The target was an ACT domain-containing protein from Intrasporangiaceae.

Target sequence: MATRAFVVPGAAEGATVLEVRSRDRVGLLYDLGRCLAAAGLSVRSAHIATYAGQTLDTFYLTEPRGGQLSPGRVAATVAAVIDCCDG

Starting nanobody, numbered sequentially along the chain: EVQLQASGGGFVQPGGSLRLSCAASGATSDDGIMGWFRQAPGKEREFVSAILDIGNPIHYYADSVKGRFTISRDNSKNTVYLQMNSLRAEDTATYYCAWADNRYSHSGFQYWGQGTQVTVSS

Folding the sequences together gives this model.
Amino acid sequence: MATRAFVVPGAAEGATVLEVRSRDRVGLLYDLGRCLAAAGLSVRSAHIATYAGQTLDTFYLTEPRGGQLSPGRVAATVAAVIDCCDG
Amino acid sequence: EVQLQASGGGFVQPGGSLRLSCAASGATSDDGIMGWFRQAPGKEREFVSAILDIGNPIHYYADSVKGRFTISRDNSKNTVYLQMNSLRAEDTATYYCAWADNRYSHSGFQYWGQGTQVTVSS
Repeated sequence: MATRAFVVPGAAEGATVLEVRSRDRVGLLYDLGRCLAAAGLSVRSAHIATYAGQTLDTFYLTEPRGGQLSPGRVAATVAAVIDCCDG
Repeated sequence: EVQLQASGGGFVQPGGSLRLSCAASGATSDDGIMGWFRQAPGKEREFVSAILDIGNPIHYYADSVKGRFTISRDNSKNTVYLQMNSLRAEDTATYYCAWADNRYSHSGFQYWGQGTQVTVSS
């Protein structure tokens, strides 16, 4: 299954919620963390679920100064996350 | 080889707080991921929380502890802490500290501590 990433609108106050579904693999959580850090945003928290070799990870993302990500940053982050997961 | 020493467990009433500590020694790396898992009798071991500190720390939490537990790491990156607030009976378990380098995540933590018991009971 190819990696999917999408924003869940209105899911959190003051943060953009990004859901990432991917094949679980060695190093995935580390790679996702590095990818999000390189995008220059803050990860408030992340919630992890794994089932049948798949992951569903929910990231609570903010701009470095707080608040929702700008629309342009959202698009860039989604693209980067998919590339990071699929390699 | 990495060795992990977990401590800070105990008995606490519902709504109470505990702080767990895990010290890592041996062939660790600063960019390793450290975390906590727990296992109640008769249940599978489950993920609780993890921290990855690669410039900016990234804090991972299971949905069941969201908003109640906070993971942190000391300046040396050899010790992680789990602050557990608003504890509930369902949090009763043996809590295990775990460590992995950049090749072991989600289901592949490489080294495990002996565990520390947390019991939440009135």

All structures and binding effects described here were computed, not measured.

Trial 1 combined D31Y in CDR1 with S105E in CDR3. The binder's Asp31 had hydrogen-bonded to and rested against the target's helical Tyr30, while Ser105 only grazed the target from Arg25 to Leu29. The predicted effect was negative, and the variant could not be placed reliably. Losing the hydrogen bond or bringing a charge near hydrophobic residues could each have been responsible.

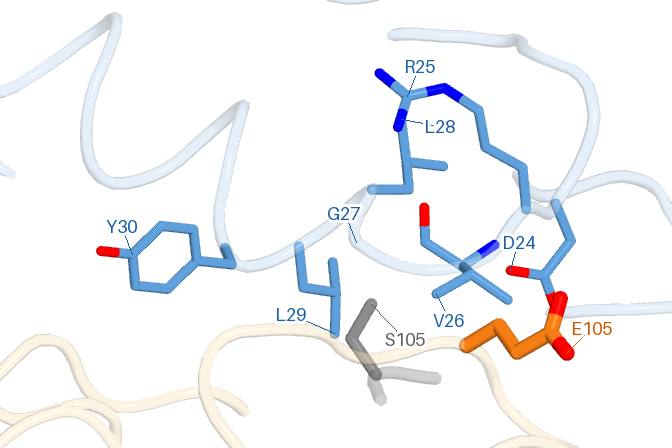
S105E beside target residues Asp24 to Tyr30, with the old side chain in gray, the new one in orange and the target's residues in blue. Only one of the repeated predictions is pictured each time, with dashes for its possible hydrogen bonds; the description keeps to bonds found in a majority of the models.

Trial 2 made the single swap I58Y in CDR2, where the isoleucine lay against the target's Gly33 and Val43. Predicted affinity fell, and no dependable binding mode emerged. A glycine leaves a shallow hollow on a helix, and this one may have been too small for a tyrosine ring.

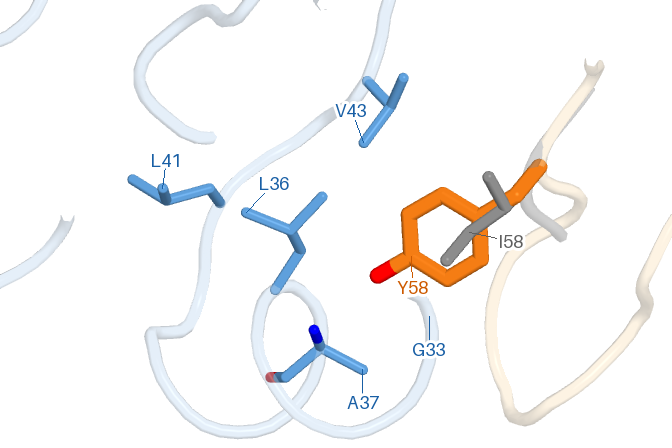
I58Y with the target's Gly33, Ala37 and Val43.

Trial 3 paired L52F with I58T, both in CDR2. Leu52 had leaned on the target's Tyr30, and Ile58 on Gly33 and Val43. The pair was predicted to be deleterious, with an uncertain placement. Phenylalanine added bulk and threonine removed hydrophobic surface, so either could have spoiled the fit.

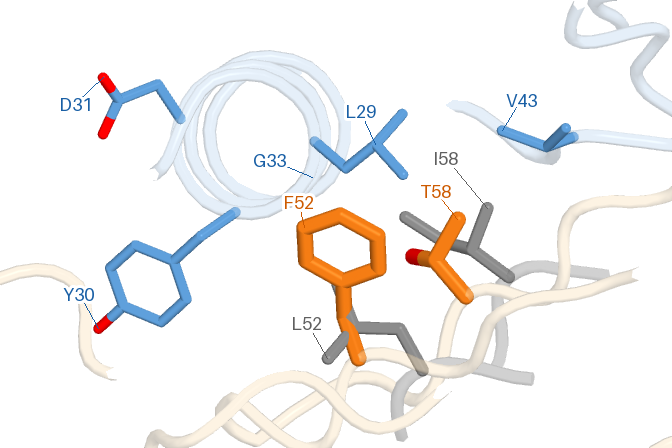
L52F and I58T near the target's Tyr30, Gly33 and Val43.

Trial 4 tried L52I and H59Y. Besides Leu52's contact with Tyr30, this involved His59, whose backbone hydrogen-bonded to that of the target's strand residue Ala46. The modelled interaction got weaker, and the complex was poorly defined. Tyrosine could in principle make the same backbone bond, so the contacts offered no clear explanation.

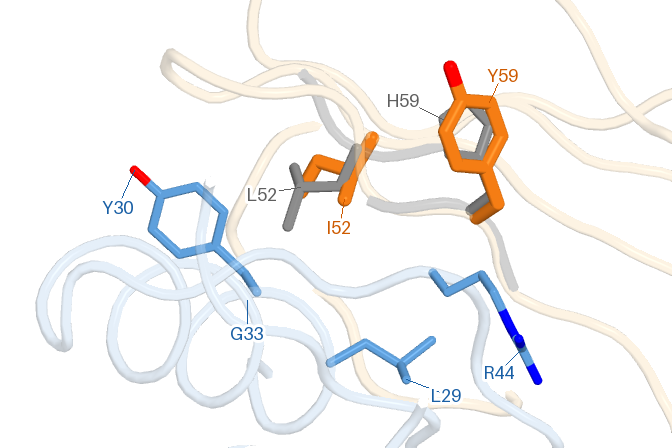
L52I and H59Y near the target's Leu29, Tyr30, Gly33 and Arg44.

Trial 5 was I33M, at a CDR1 position touching the target's Leu29. This swap was predicted to be beneficial, and the variant became the current lead. Met33 kept the Leu29 contact, and the binder's framework residue Asp63 gained a backbone hydrogen bond with the target's Ile48. The flexible, unbranched methionine may have let the nanobody settle more closely along the target's strand.

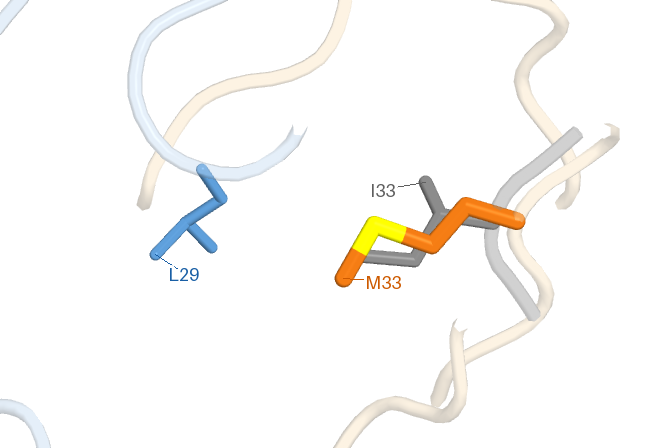
I33M next to the target's Leu29.

Trial 6 combined I58T with Y104I. Ile58 sat against Gly33 and Val43, while Tyr104 in CDR3 only brushed the target's loop residue Val26. Predicted affinity fell sharply, and no reliable complex was obtained. I58T had now appeared in two unfavorable pairs, which cast suspicion on it, although Tyr104 might have helped shape CDR3.

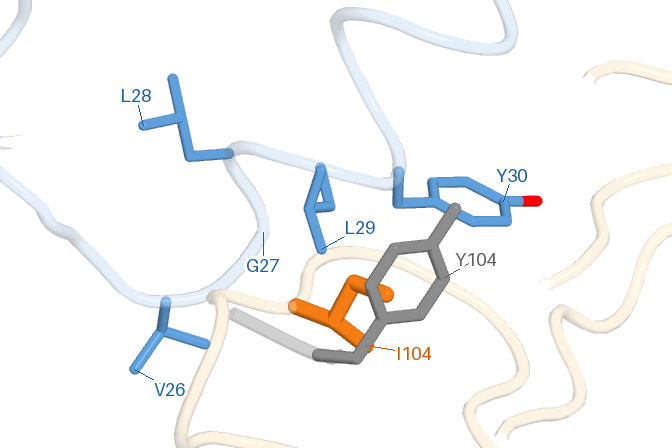
Y104I beside target residues Val26 to Tyr30.

Trial 7 made D31P and L52W. In the current lead, the binder's Asp31 formed a salt bridge with the target's Arg34, and Leu52 touched Tyr30. The predicted effect was strongly negative, leaving the binding mode unresolved. Proline could not keep the salt bridge, and tryptophan may have crowded the helix.

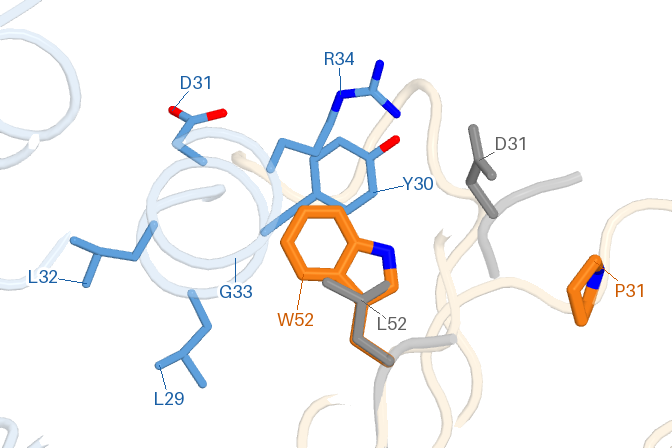
L52W and D31P, laid onto the earlier design's pose, near the target's Tyr30, Gly33 and Arg34.

Trial 8 introduced N56D in CDR2 and A100L in CDR3. Asn56 had only skimmed the target's Ser42, and Ala100 had no consistent target contact. Together they were expected to enhance affinity, and both were carried forward. Asp56 hydrogen-bonded to Ser42, Leu100 reached Tyr30, and the binder's Ser105 also came against that ring. A carboxylate is a good acceptor for a serine hydroxyl, and leucine can cover aromatic surface beyond alanine's reach, so both may have contributed.

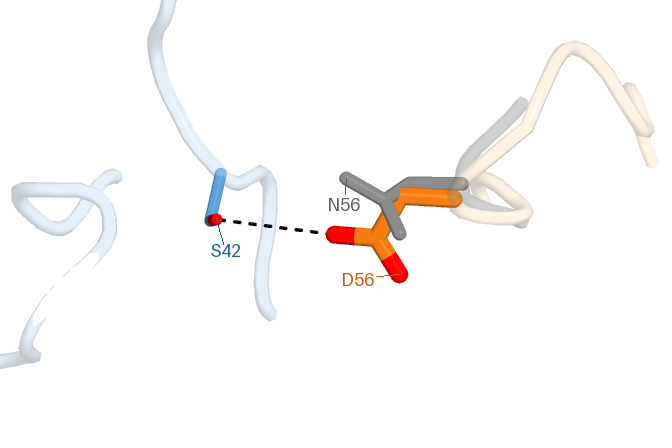
N56D next to the target's Ser42.

Trial 9 was H106R in CDR3, where the histidine by then made only a glancing contact with the target's Val26. Predicted affinity rose, so Arg106 joined the current lead. The arginine lightly touched Val26 and the target's C-terminal Gly87. Its length and charge may have suited this edge of the site, but such faint contacts did not explain the gain.

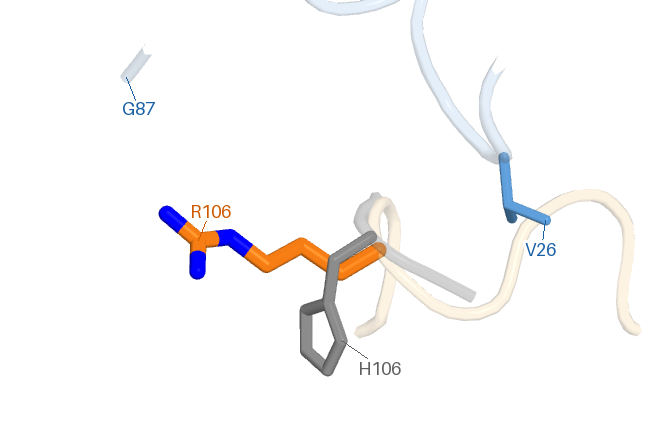
H106R with the target's Val26 and Gly87.

Trial 10 combined M33E and L100T. Met33 lay against the target's Leu29 and Tyr30, and Leu100 against Tyr30. The modelled interaction got much weaker, with no trustworthy placement. Both swaps put polar groups on a hydrophobic patch, where burying a glutamate would probably be especially costly.

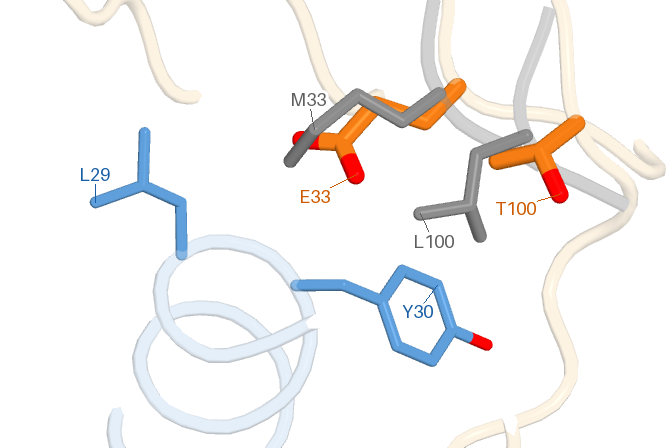
M33E and L100T, laid onto the earlier design's pose, beside the target's Leu29 and Tyr30.

Trial 11 tried D56Y with S107G. Asp56 hydrogen-bonded to the target's Ser42, and Ser107 in CDR3 grazed Val26. The pair was expected to reduce affinity substantially. Tyr56 lay against Ser42 and Val43 and hydrogen-bonded to the backbone of Leu41 and Val43, while Gly107 still grazed Val26. The added contacts therefore did not account for the result. Losing aspartate's bond to Ser42, or loosening CDR3 with glycine, may have outweighed them.

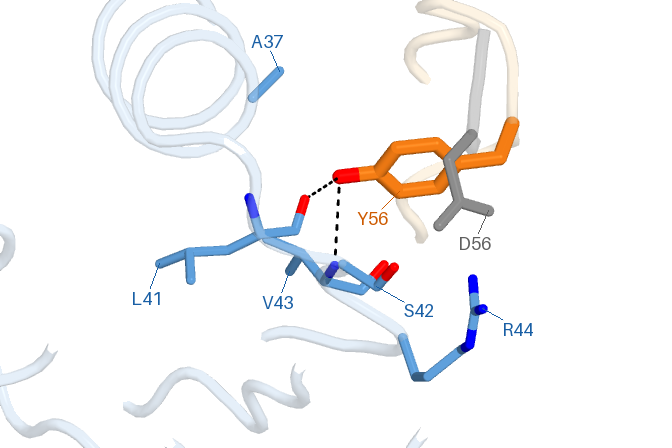
D56Y beside the target's Leu41, Ser42 and Val43.

Trial 12 repeated I58Y on the current lead, in which Ile58 still contacted Gly33 and Val43. It was predicted to be strongly deleterious, and again the nanobody found no convincing position. The same swap had now been unfavorable alone in two backgrounds, supporting the idea that this site lacked room for tyrosine.

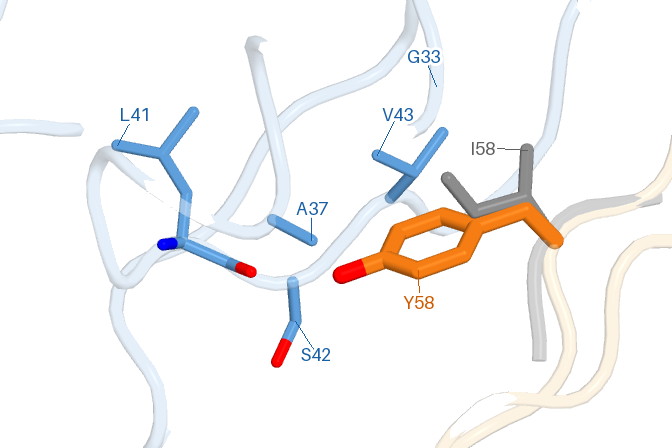
I58Y, laid onto the earlier design's pose, near the target's Gly33, Ala37 and Val43.

Trial 13 placed two prolines in CDR3, N102P and S105P. Both original residues rested against the target's Tyr30. The predicted effect was positive, and this variant became the current lead. Both prolines kept the Tyr30 contact, although the binder's Tyr60 lost a hydrogen bond to the backbone of the target's Gly33. Proline rings stack well against aromatic side chains and restrict the backbone, so the pair may have held the loop in a suitable shape.

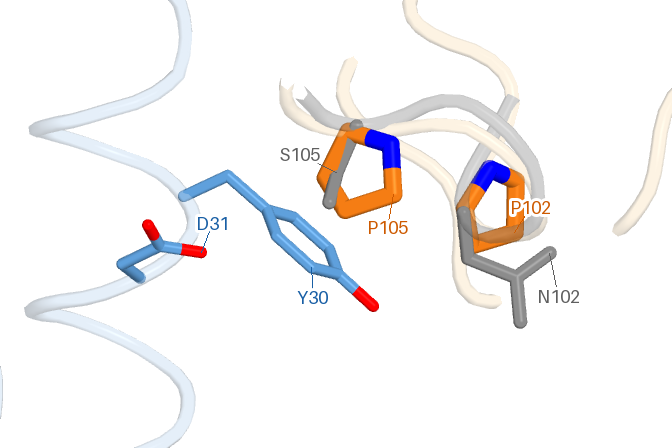
S105P and N102P with the target's Tyr30 and Asp31.

Trial 14 made P57T in CDR2 and L100N. Pro57 was only marginally in contact with the target's Val43, while Leu100 lay against Tyr30. Predicted affinity dropped steeply. Thr57 remained marginal, and Asn100 now only brushed Tyr30. The binder's Ile54 traded the target's Ala37 for Tyr30, and Asp56 lost its bond to Ser42, while Tyr60 regained its bond to Gly33 and touched the target's Phe59. Poorer cover of Tyr30 and a shifted CDR2 were both plausible causes.

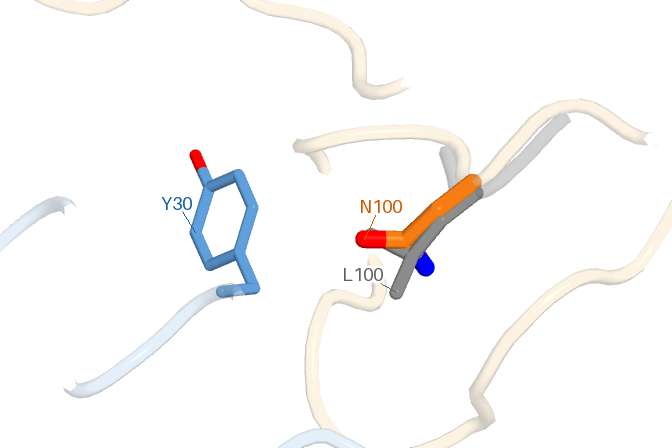
L100N next to the target's Tyr30.

Trial 15 restored two starting residues with L100A and R106H. Leu100 contacted Tyr30. In the current lead, Arg106 formed a salt bridge with the target's Asp31 and a hydrogen bond to the backbone of Gly87, despite lying near the like-charged Arg25. The predicted effect was strongly negative, and the placement became unreliable. Alanine was probably too short to reach Tyr30, and the shorter, mostly uncharged histidine was unlikely to replace the salt bridge.

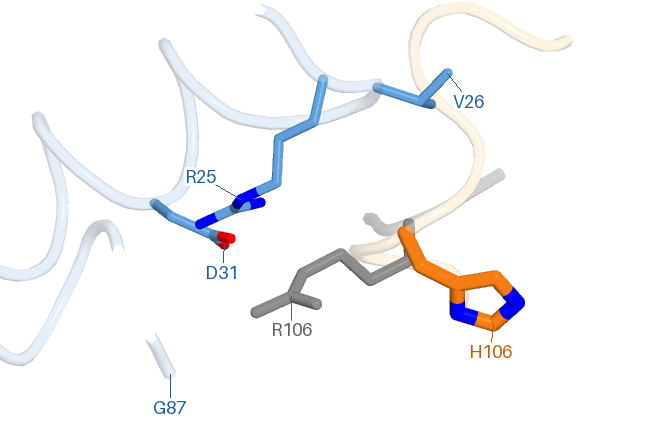
R106H, laid onto the earlier design's pose, among the target's Arg25, Val26, Asp31 and Gly87.

Trial 16 paired L52V with I58H. Leu52 touched the target's Tyr30 and Gly33, and Ile58 touched Gly33 and Val43. The modelled interaction became far weaker. His58 kept the isoleucine's partners, but Val52 no longer reached Gly33. The binder's Ile54 picked up Gly33 and its Asp31 gained a backbone hydrogen bond to Tyr30, while Tyr60 lost both its bond to the target's Leu29 backbone and its contact with Ile48. The altered side-chain shapes may have shifted the nanobody enough to unseat Tyr60.

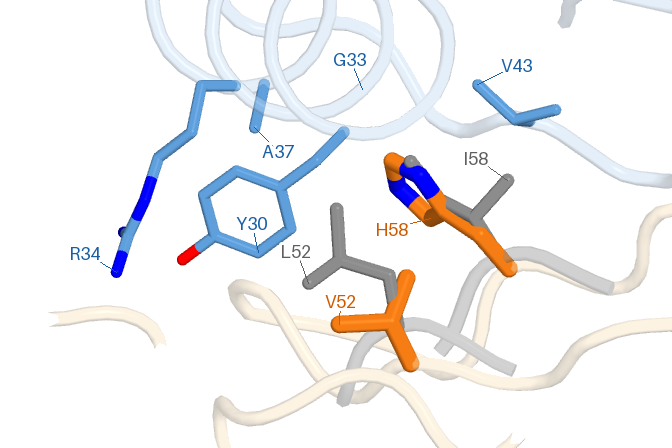
I58H and L52V near the target's Tyr30, Gly33 and Val43.

Trial 17 tried P102L and P105L, replacing the two prolines that lay against the target's Tyr30. This was expected to reduce affinity greatly, and no well-defined complex resulted. Leucine is also hydrophobic, which suggested that the prolines had supplied compactness or backbone restraint as well as nonpolar surface.

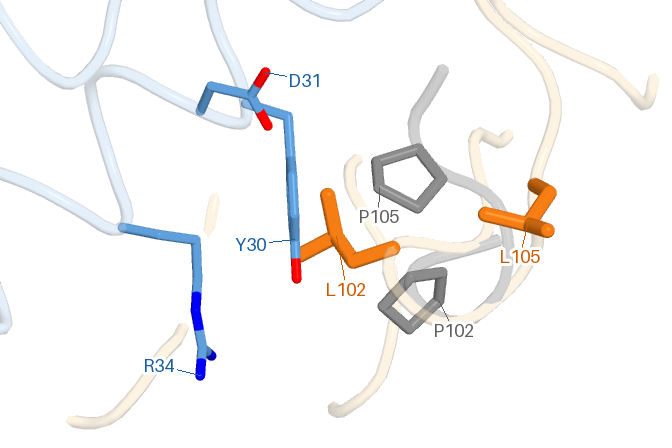
P105L and P102L, laid onto the earlier design's pose, near the target's Tyr30, Asp31 and Arg34.

Trial 18 made P102F alone, changing one of those prolines at Tyr30. The swap was predicted to be highly deleterious, and the binding mode was again uncertain. Since the smaller asparagine had been accommodated here, phenylalanine was probably too bulky, and it also gave up proline's rigidity.

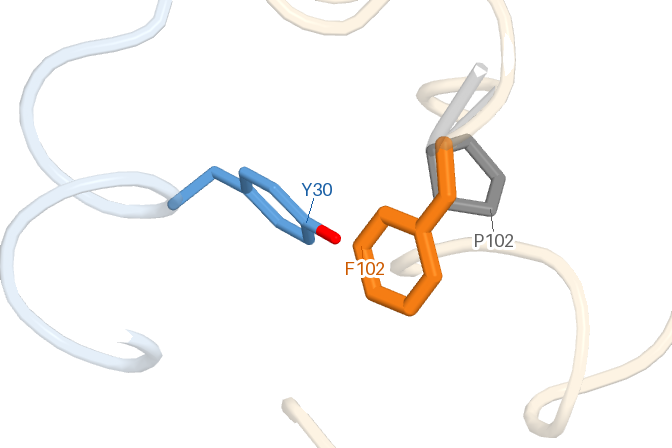
P102F, laid onto the earlier design's pose, beside the target's Tyr30.

The best design overall came from trial 13 and carried I33M, N56D, A100L, N102P, S105P and H106R. Its predicted binding was far better than that of the starting nanobody, and its interface was modelled with confidence.

Final sequence: EVQLQASGGGFVQPGGSLRLSCAASGATSDDGMMGWFRQAPGKEREFVSAILDIGDPIHYYADSVKGRFTISRDNSKNTVYLQMNSLRAEDTATYYCAWLDPRYPRSGFQYWGQGTQVTVSS

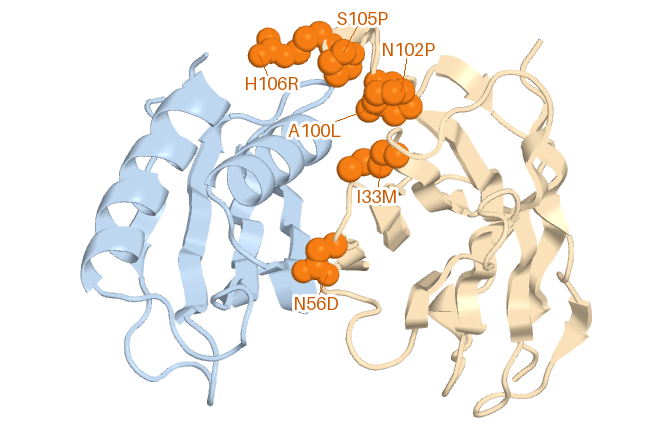
The whole final complex, with the target in pale blue, the binder in pale orange and the side chains that differ from the start as orange spheres.

For this target, the predictions favored nonpolar cover of the helix around Leu29 and Tyr30. The binder supplied it with flexible Met33, leucines at 52 and 100, and compact prolines at 102 and 105. Farther along, the binder's Ile54 met the target's Arg34 and Ala37, and Ile58 fitted against Gly33 and Val43.

The other anchor, never tested in isolation, was backbone pairing of the binder's His59, Tyr61 and Asp63 with the target's strand at Ala46 and Ile48. The aromatic framework residues Phe47 and Tyr60 supported it by bridging the target's Leu29 and Ile48. At the edges, the predictions favored an acceptor such as Asp56 for the target's Ser42, and a long cation, Arg106, for its Asp31 and Gly87.

The clearest things to avoid in the models were tyrosine at binder position 58 and phenylalanine at 102. Variants with polar residues at 33 or 100, or any of the replacements tried for Leu52, also fared worse, though always alongside a second swap. Of the retained swaps, only I33M and H106R were predicted to help when introduced alone, and the others were supported as pairs.